Designing an antibody Fv against phosphoribosyl-AMP cyclohydrolase

This site on phosphoribosyl-AMP cyclohydrolase from Methanococcoides burtonii posed a mixed chemical problem. A glutamate-rich helix lay beside a strand of charged and hydrophobic residues, so a binder had to accommodate both signs of charge while covering nonpolar surface.

Target sequence: MIDLDTLKFDGNGLIGAIAQDNRTGEVLMFAFMNREALEKTIETGIAHYWSRSRQKLWKKGESSGHMQKVHELLIDCDMDAIILKISQEGGACHTGYRSCFYRNIEGDVVGEKVFDPADVY

Starting Fv: VH: EVQLVESGGGLVQPGGSLRLSCAASGFKFKDFLMNWVRQAPGKGLEWVGQIRIKSSSYTTHYAESVKGRFTISRDDSKNSLYLQMNSLKTEDTAVYYCARFLRIGPGEDYWGQGTTVTVSS VL: DIVMTQTPLSLSVTPGQPASISCKSSQSLLDRFGTIDLNWVLQKPGQSPQRLIYELSNRDSGVPDRFSGSGSGTDFTLKISRVEAEDVGVYYCMQSRTLYTFGQGTKLEIK

Folding the sequences together gives this model.
Amino acid sequence: MIDLDTLKFDGNGLIGAIAQDNRTGEVLMFAFMNREALEKTIETGIAHYWSRSRQKLWKKGESSGHMQKVHELLIDCDMDAIILKISQEGGACHTGYRSCFYRNIEGDVVGEKVFDPADVY
Amino acid sequence: EVQLVESGGGLVQPGGSLRLSCAASGFKFKDFLMNWVRQAPGKGLEWVGQIRIKSSSYTTHYAESVKGRFTISRDDSKNSLYLQMNSLKTEDTAVYYCARFLRIGPGEDYWGQGTTVTVSS
Amino acid sequence: DIVMTQTPLSLSVTPGQPASISCKSSQSLLDRFGTIDLNWVLQKPGQSPQRLIYELSNRDSGVPDRFSGSGSGTDFTLKISRVEAEDVGVYYCMQSRTLYTFGQGTKLEIK
Repeated sequence: MIDLDTLKFDGNGLIGAIAQDNRTGEVLMFAFMNREALEKTIETGIAHYWSRSRQKLWKKGESSGHMQKVHELLIDCDMDAIILKISQEGGACHTGYRSCFYRNIEGDVVGEKVFDPADVY
Repeated sequence: EVQLVESGGGLVQPGGSLRLSCAASGFKFKDFLMNWVRQAPGKGLEWVGQIRIKSSSYTTHYAESVKGRFTISRDDSKNSLYLQMNSLKTEDTAVYYCARFLRIGPGEDYWGQGTTVTVSS
Repeated sequence: DIVMTQTPLSLSVTPGQPASISCKSSQSLLDRFGTIDLNWVLQKPGQSPQRLIYELSNRDSGVPDRFSGSGSGTDFTLKISRVEAEDVGVYYCMQSRTLYTFGQGTKLEIK
């Protein structure tokens, strides 16, 4: 296990994190982690992120039940980004999609919708 | 290199008390939950308890066989894990290991060399 | 309170031959994410225990590919395709679904 103090958190104490489906390789979401979020993720095996807008720790899926079990953490060569290899129930996106990357640059929806937000939120 | 070194074992009478220590090095001790596991002479492994990290309020959990008699604590500034054993019984005779179990793979679990506790008249 | 039951408790194997160790849990180790929280641990003579397999079938770093784990939510098997002298020791299954519980251990010997 690498020393977490070697990670390059940005000027706000944050590091970018990609959640990737451990089985399929699909990129599901991008979010930020601070030191505490990373510590809790390692301890519990459940993904925790830092909400920049709310300035607080959030346990992914605590409200929706769409939590993410982390199987592996990968660190980029510059020590400034993280991949979480995860298993999750339902979708990563609050909009009902499996992946938050459900729209292409042309604006077309190309992602899979896996739940109705009205049923969860 | 990761090392866990237990100490404080010895001979004690039933009803007595003993405090075990585990010195950690080679990793950021404060970032990991820690476990105690014991092995009675000629017997198998038995999980004793765990202590969580600071961001999880150092919460502890215990095996039923030791609950109420044993207390796990840690001092992150000294990279040290402790096991306070009170009201000792002859069945508490064992080699006691401290261990770092990871919930995220493919990281490694680490075990100390063990310290021997003998509870007898 | 998940009880882990291993069979056999002792195994004597000719070098080069396969070995198989069974483990049963009193409750399903299948979690809501489709992961089975079953581990295998080896304690070689005179050494501290060390993990071989995690999450049912994943080998830890440095574990030879002759070791394999398989099973269902309650029935698990560790197989060694070709036993070597260095494989001698006591093998434990360990559940990590709810805290931790070990099986009784299976002592592997070379005959």

Structures and binding effects alike were assessed by computer, and none was measured. Numbering is sequential along each chain rather than by an antibody scheme. Binder residues are marked heavy or light, and all others belong to the target.

Initially, CDR-H1 faced the target's N-terminus, CDR-H2 met the helix at Glu43, CDR-H3 reached the strand from Val70 to Leu73, and CDR-L1 surrounded Lys69. Each round changed the best design so far, called the parent.

Round 1. For this binder, heavy K30R, S55A and P106A together were predicted to help binding, and were kept. In CDR-H2, heavy Ala55 packed against Lys40, where serine had made a hydrogen bond through its backbone. Heavy Arg30 stayed near the like-charged Arg35. Heavy Ala106 gave up proline's contact with Glu72, and heavy Gly105 lost its backbone bond to His71. These exchanges did not clearly explain the gain.

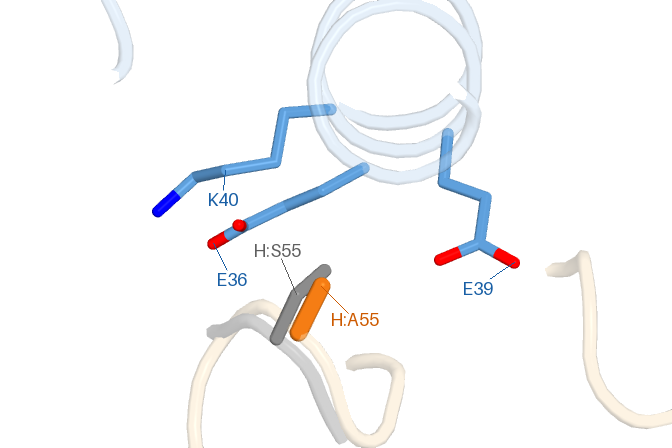
Heavy S55A near Glu36, Glu39 and Lys40, with the old side chain gray, the new one orange and target residues blue. Dashes in these pictures mark polar contacts in a single prediction; the text goes by what most predictions agree on, which may be fewer bonds.

Round 2. In our computational screen, heavy F29L, L33K and L102M with light T98D were predicted to strengthen binding, and all carried forward. In CDR-H1, heavy Lys33 kept leucine's packing against Glu43 and added a hydrogen bond to its backbone. Lysine's long stem and charged tip plausibly suited this acidic helix, though its contribution was not isolated. Heavy Met102 only grazed Met1 and Ile42, and the other two positions made no lasting contact.

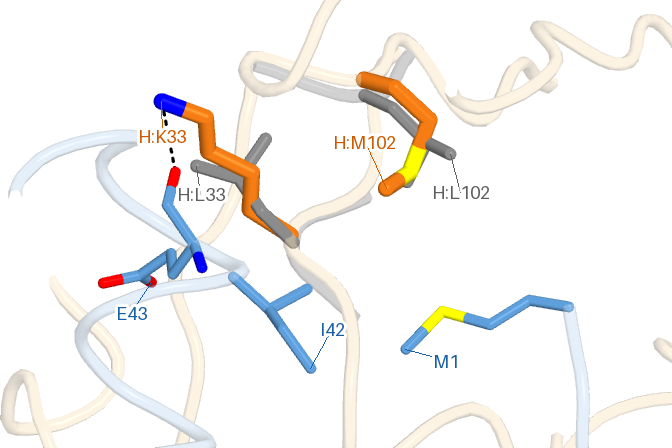
Heavy L33K and L102M with Met1, Ile42 and Glu43.

Round 3. Predicted binding after heavy R52A with light R32W and E55L deteriorated sharply, and the parent stayed. The changes removed heavy Arg52's salt bridge to Glu43, light Arg32's hydrogen bond to the Gly65 backbone and light Glu55's hydrogen bond to His71. The variant could not be placed reliably. Losing polar partners across the site was a likely cause, but no single change could be blamed.

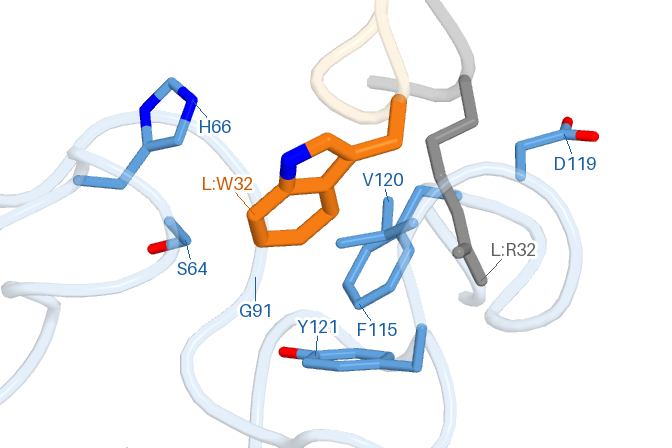
Light R32W, with the parent overlaid on the variant's pose, near Ser64, His66, Phe115 and Tyr121.

Round 4. The heavy I104V variant's predicted affinity for the target decreased greatly, and it was dropped. In CDR-H3, heavy Ile104 had rested against Val70, His71, Glu72 and Leu73. Valine is only one carbon smaller, yet no dependable pose emerged. This suggested that close packing on the strand mattered, although the new contacts could not be judged.

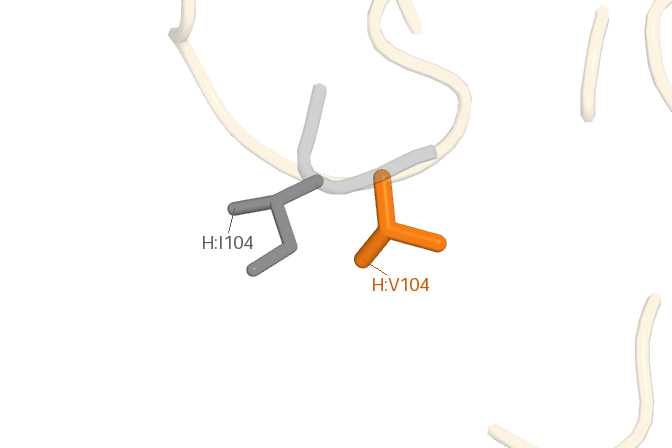
Heavy I104V, with the parent overlaid on the variant's pose and no target residue drawn.

Round 5. For this binder, heavy R30K, M102L and R103K with light D37E probably hindered modelled binding, and were not kept. Heavy Lys30 paired with Glu39, whereas the parent's arginine had by now paired with Asp5. Heavy Lys103 retained Thr44 but lost Glu43, and heavy Lys28 lost its salt bridge to Asp3. These losses may have outweighed heavy Leu102's closer contact with Met1. Light Glu37 preserved the bridge to Lys69.

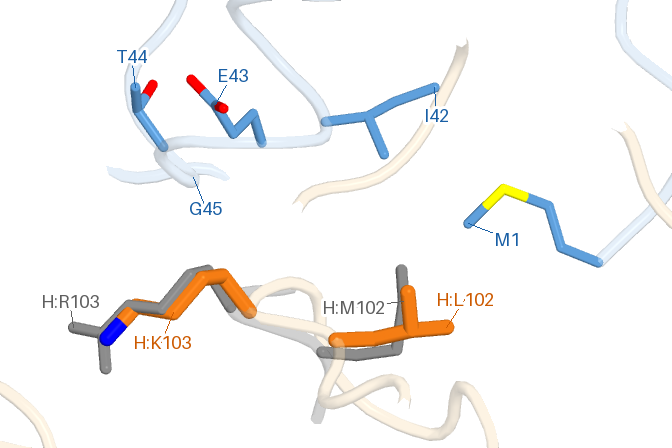
Heavy R103K and M102L with Met1, Ile42, Glu43 and Thr44.

Round 6. In our computational screen, heavy R103P was predicted to strengthen binding, and it joined the parent. Proline kept arginine's contact with Glu43 but not with Thr44, while heavy Met102 settled against Ile42 and light Thr35 against His71. Because proline restricts the backbone, it may have held CDR-H3 in a shape that suited the site.

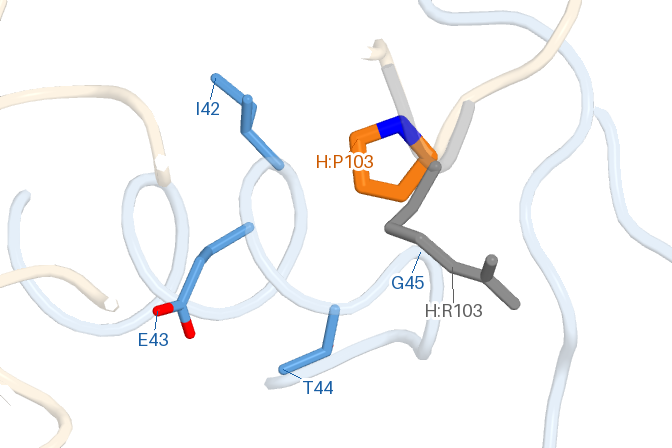
Heavy R103P beside Ile42, Glu43, Thr44 and Gly45.

Round 7. Computed binding after light T35D remained comparable, so the parent stood. Threonine in CDR-L1 had lain against Lys69 and His71. Aspartate formed a salt bridge to the former and a hydrogen bond to the latter, and light Glu55 also paired with Lys69. The cost of stripping water from another carboxylate, beside an already paired lysine, may have cancelled the benefit.

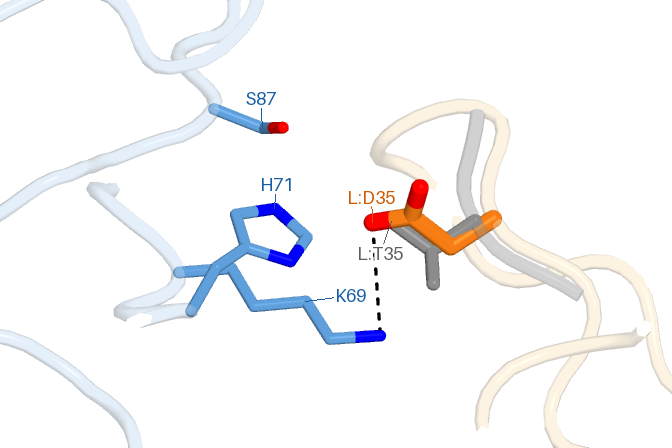
Light T35D with Lys69, His71 and Ser87.

Round 8. With heavy I53N, I104M and A106Y plus light R32H, the variant's predicted affinity decreased, and it was set aside. Heavy Met104 touched Gly45 and Lys69 instead of Ile42 and the Val70 to Leu73 stretch. Heavy Tyr106 lay against His71 and Leu73 but lacked alanine's backbone bond to His71. Light His32 met Met67, giving up arginine's bonds to Gly65 and Glu89. Heavy Asn53's new hydrogen bond to the Glu39 backbone apparently did not compensate.

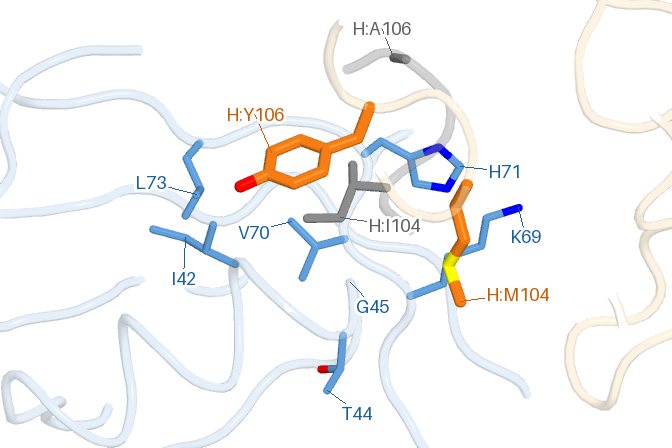
Heavy I104M and A106Y, with the parent overlaid on the variant's pose, near Gly45, Lys69, His71 and Leu73.

Round 9. For this binder, heavy R30Y and I104Y with light F33D were predicted to hinder binding severely, and were discarded. No trustworthy pose remained. Heavy Arg30 had paired with Asp5, and light Phe33 had covered Ile46, Met67, Gln68, Lys69 and Ser87. Charge on that partly nonpolar patch, or a bulky ring replacing heavy Ile104 against the strand, could each have disrupted the fit.

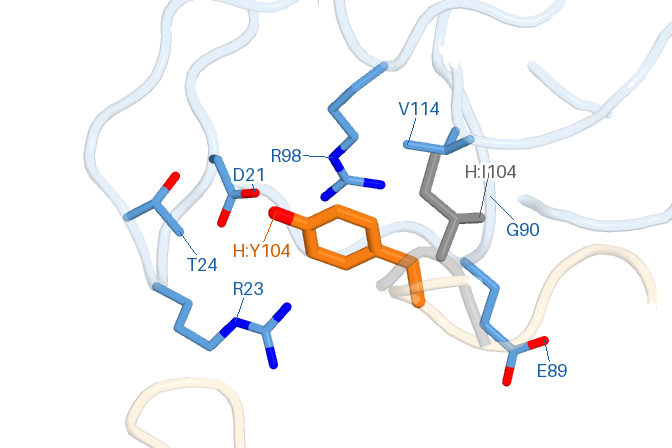
Heavy I104Y, with the parent overlaid on the variant's pose, near Asp21, Arg23, Glu89 and Arg98.

Round 10. In our computational screen, heavy I53L with light R32N and F33T was predicted to weaken binding slightly, and the parent remained. Heavy Leu53 reproduced isoleucine's contacts with Glu39 and Glu43. Light Asn32 lost the bonds to Gly65 and Glu89, and light Thr33 covered only Lys69. The penalty was small for so much lost contact, perhaps softened by a new hydrogen bond from light Thr35 to Ser87.

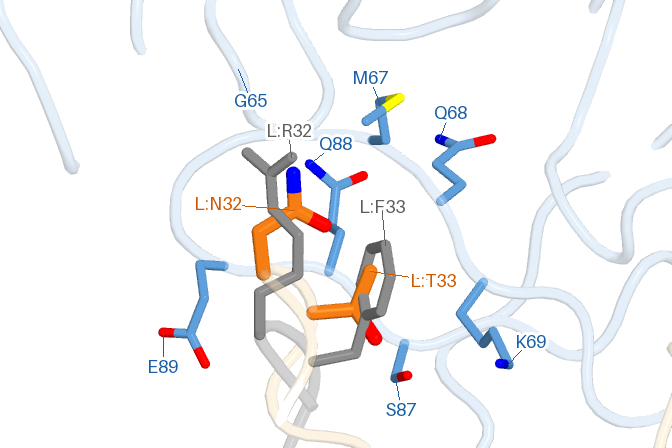
Light F33T and R32N with Gly65, Met67, Lys69, Ser87 and Glu89.

Round 11. Modelled binding after light D37E remained comparable, and the change was not adopted. Both acids formed a salt bridge with Lys69, whose flexible side chain presumably accommodated the extra length. This suggested that the probable loss in round 5 had come from the heavy chain changes.

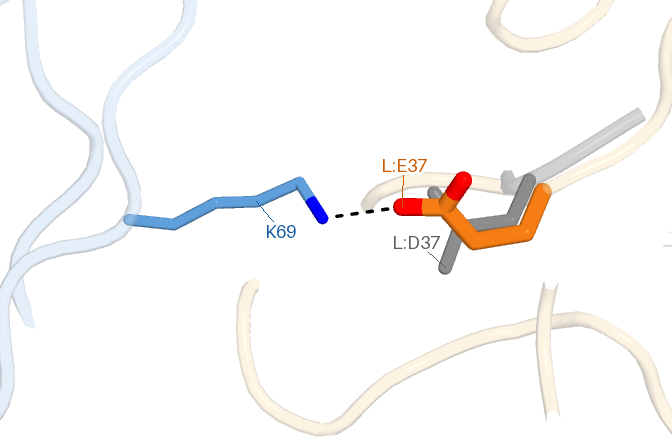
Light D37E beside Lys69.

Round 12. The heavy G107I variant's predicted affinity for the target increased, and it became the parent. Glycine at this CDR-H3 position had made no persistent contact, whereas isoleucine reached Met1. Heavy Pro103 gained Thr44 and heavy Ile104 gained Gly45, while heavy Met102 and heavy Ile104 lost their packing against Ile42. Covering the nonpolar methionine was the simplest explanation for the gain.

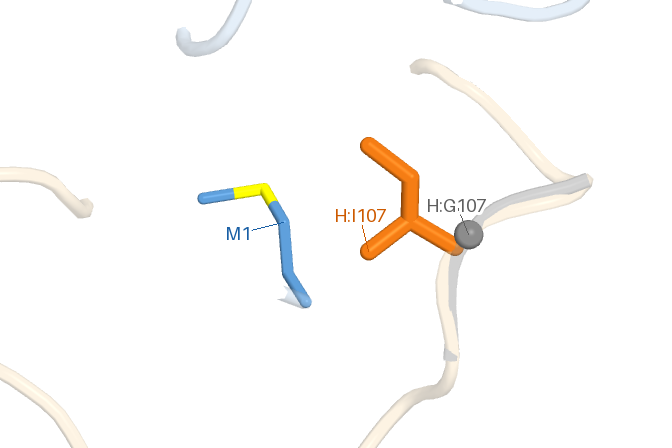
Heavy G107I beside Met1.

Round 13. For this binder, heavy F32Y, P103K and I104V with light D37N hindered predicted binding, and none was kept. Heavy Tyr32 retained Met1 and Ile42, and heavy Val104 still lay on the strand but no longer reached Gly45. Heavy Lys103 lost proline's contact with Glu43, and light Asn37 reduced the Lys69 salt bridge to a hydrogen bond. Rounds 4 and 6 made the CDR-H3 changes the leading suspects.

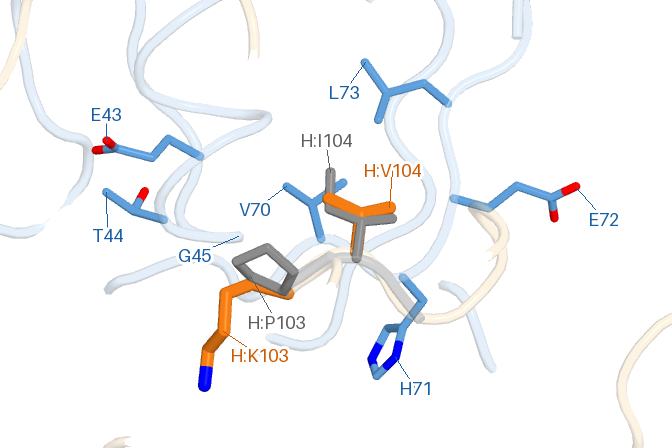
Heavy I104V and P103K with Glu43 to Gly45 and Val70 to Leu73.

Round 14. The heavy I104L variant's computed affinity decreased, so isoleucine stayed. Leucine kept Val70 and Leu73 but exchanged Gly45 and His71 for Ile42. Elsewhere, heavy Pro103 lost Glu43 and light Asp37 lost its bridge to Lys69. Since leucine and isoleucine are isomers, the position appeared sensitive to side-chain shape as well as size.

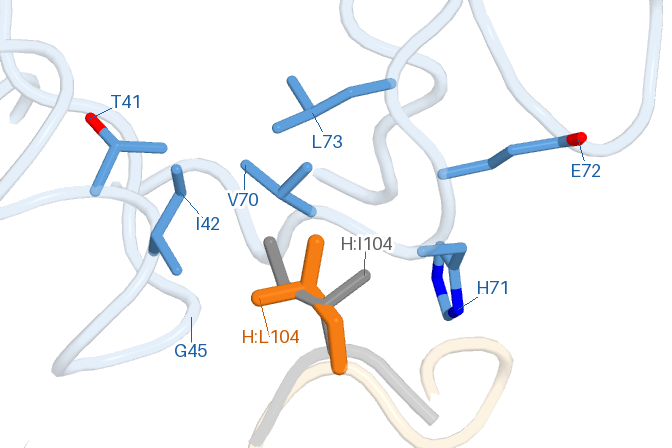
Heavy I104L with Ile42, Gly45, Val70, His71 and Leu73.

Round 15. Predicted binding after heavy K33P and I104V with light S96D and R97L deteriorated, and the parent was retained. Heavy Pro33 still touched Glu43 but could not supply lysine's hydrogen bond, and heavy Val104 again met the strand without reaching Gly45. Either might have contributed. The CDR-L3 positions had no stable target contact before or after, although light Phe33 lost Gln68 and Ser87.

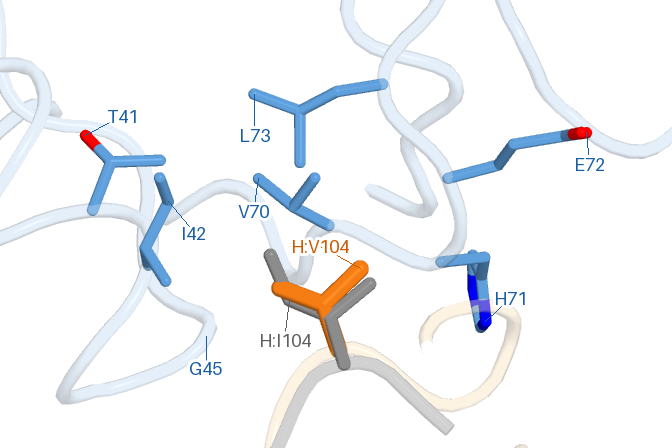
Heavy I104V with Gly45, Val70, His71, Glu72 and Leu73.

The best design came from round 12 and carried heavy F29L, K30R, L33K, S55A, L102M, R103P, P106A and G107I with light T98D. It was predicted to bind far better than the start, with moderate confidence in the modelled interface.

Final Fv: VH: EVQLVESGGGLVQPGGSLRLSCAASGFKLRDFKMNWVRQAPGKGLEWVGQIRIKASSYTTHYAESVKGRFTISRDDSKNSLYLQMNSLKTEDTAVYYCARFMPIGAIEDYWGQGTTVTVSS VL: DIVMTQTPLSLSVTPGQPASISCKSSQSLLDRFGTIDLNWVLQKPGQSPQRLIYELSNRDSGVPDRFSGSGSGTDFTLKISRVEAEDVGVYYCMQSRDLYTFGQGTKLEIK

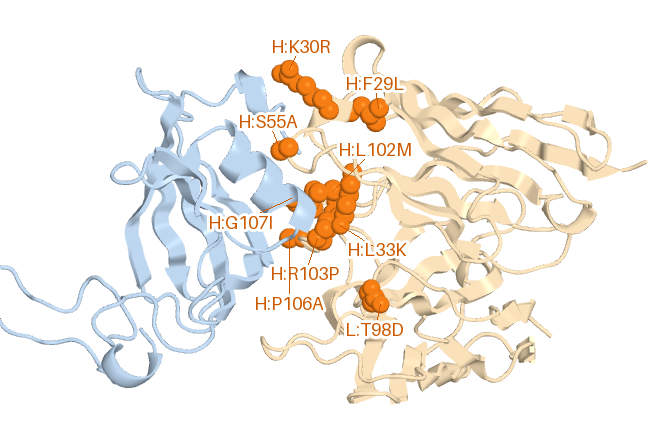
The whole final complex, with the target pale blue, the binder pale orange and side chains that differ from the start as orange spheres.

The predictions favored a nonpolar CDR-H3 contact surface, and single changes supported three choices: heavy Pro103 against the helix, heavy Ile104 against the strand and heavy Ile107 on Met1. Around Glu43, they favored designs with polar donors at heavy Lys33, heavy Arg52 and heavy Ser56 beside an aliphatic heavy Ile53, though these were not tested individually. Heavy Lys28 and heavy Arg30 supplied positive charge to the acidic N-terminal region.

The favored light chain placed light Arg32 by Glu89, the aromatic light Phe33 over Ile46 and Met67, and light Glu55 by His71. Light Asp31 and either acid at light position 37 paired with Lys69, while a further acid brought no predicted gain. The predictions argued against removing several polar anchors together or putting charge in place of light Phe33, both on evidence from combined changes. Most consistently, they argued against replacing heavy Ile104, even with valine or leucine.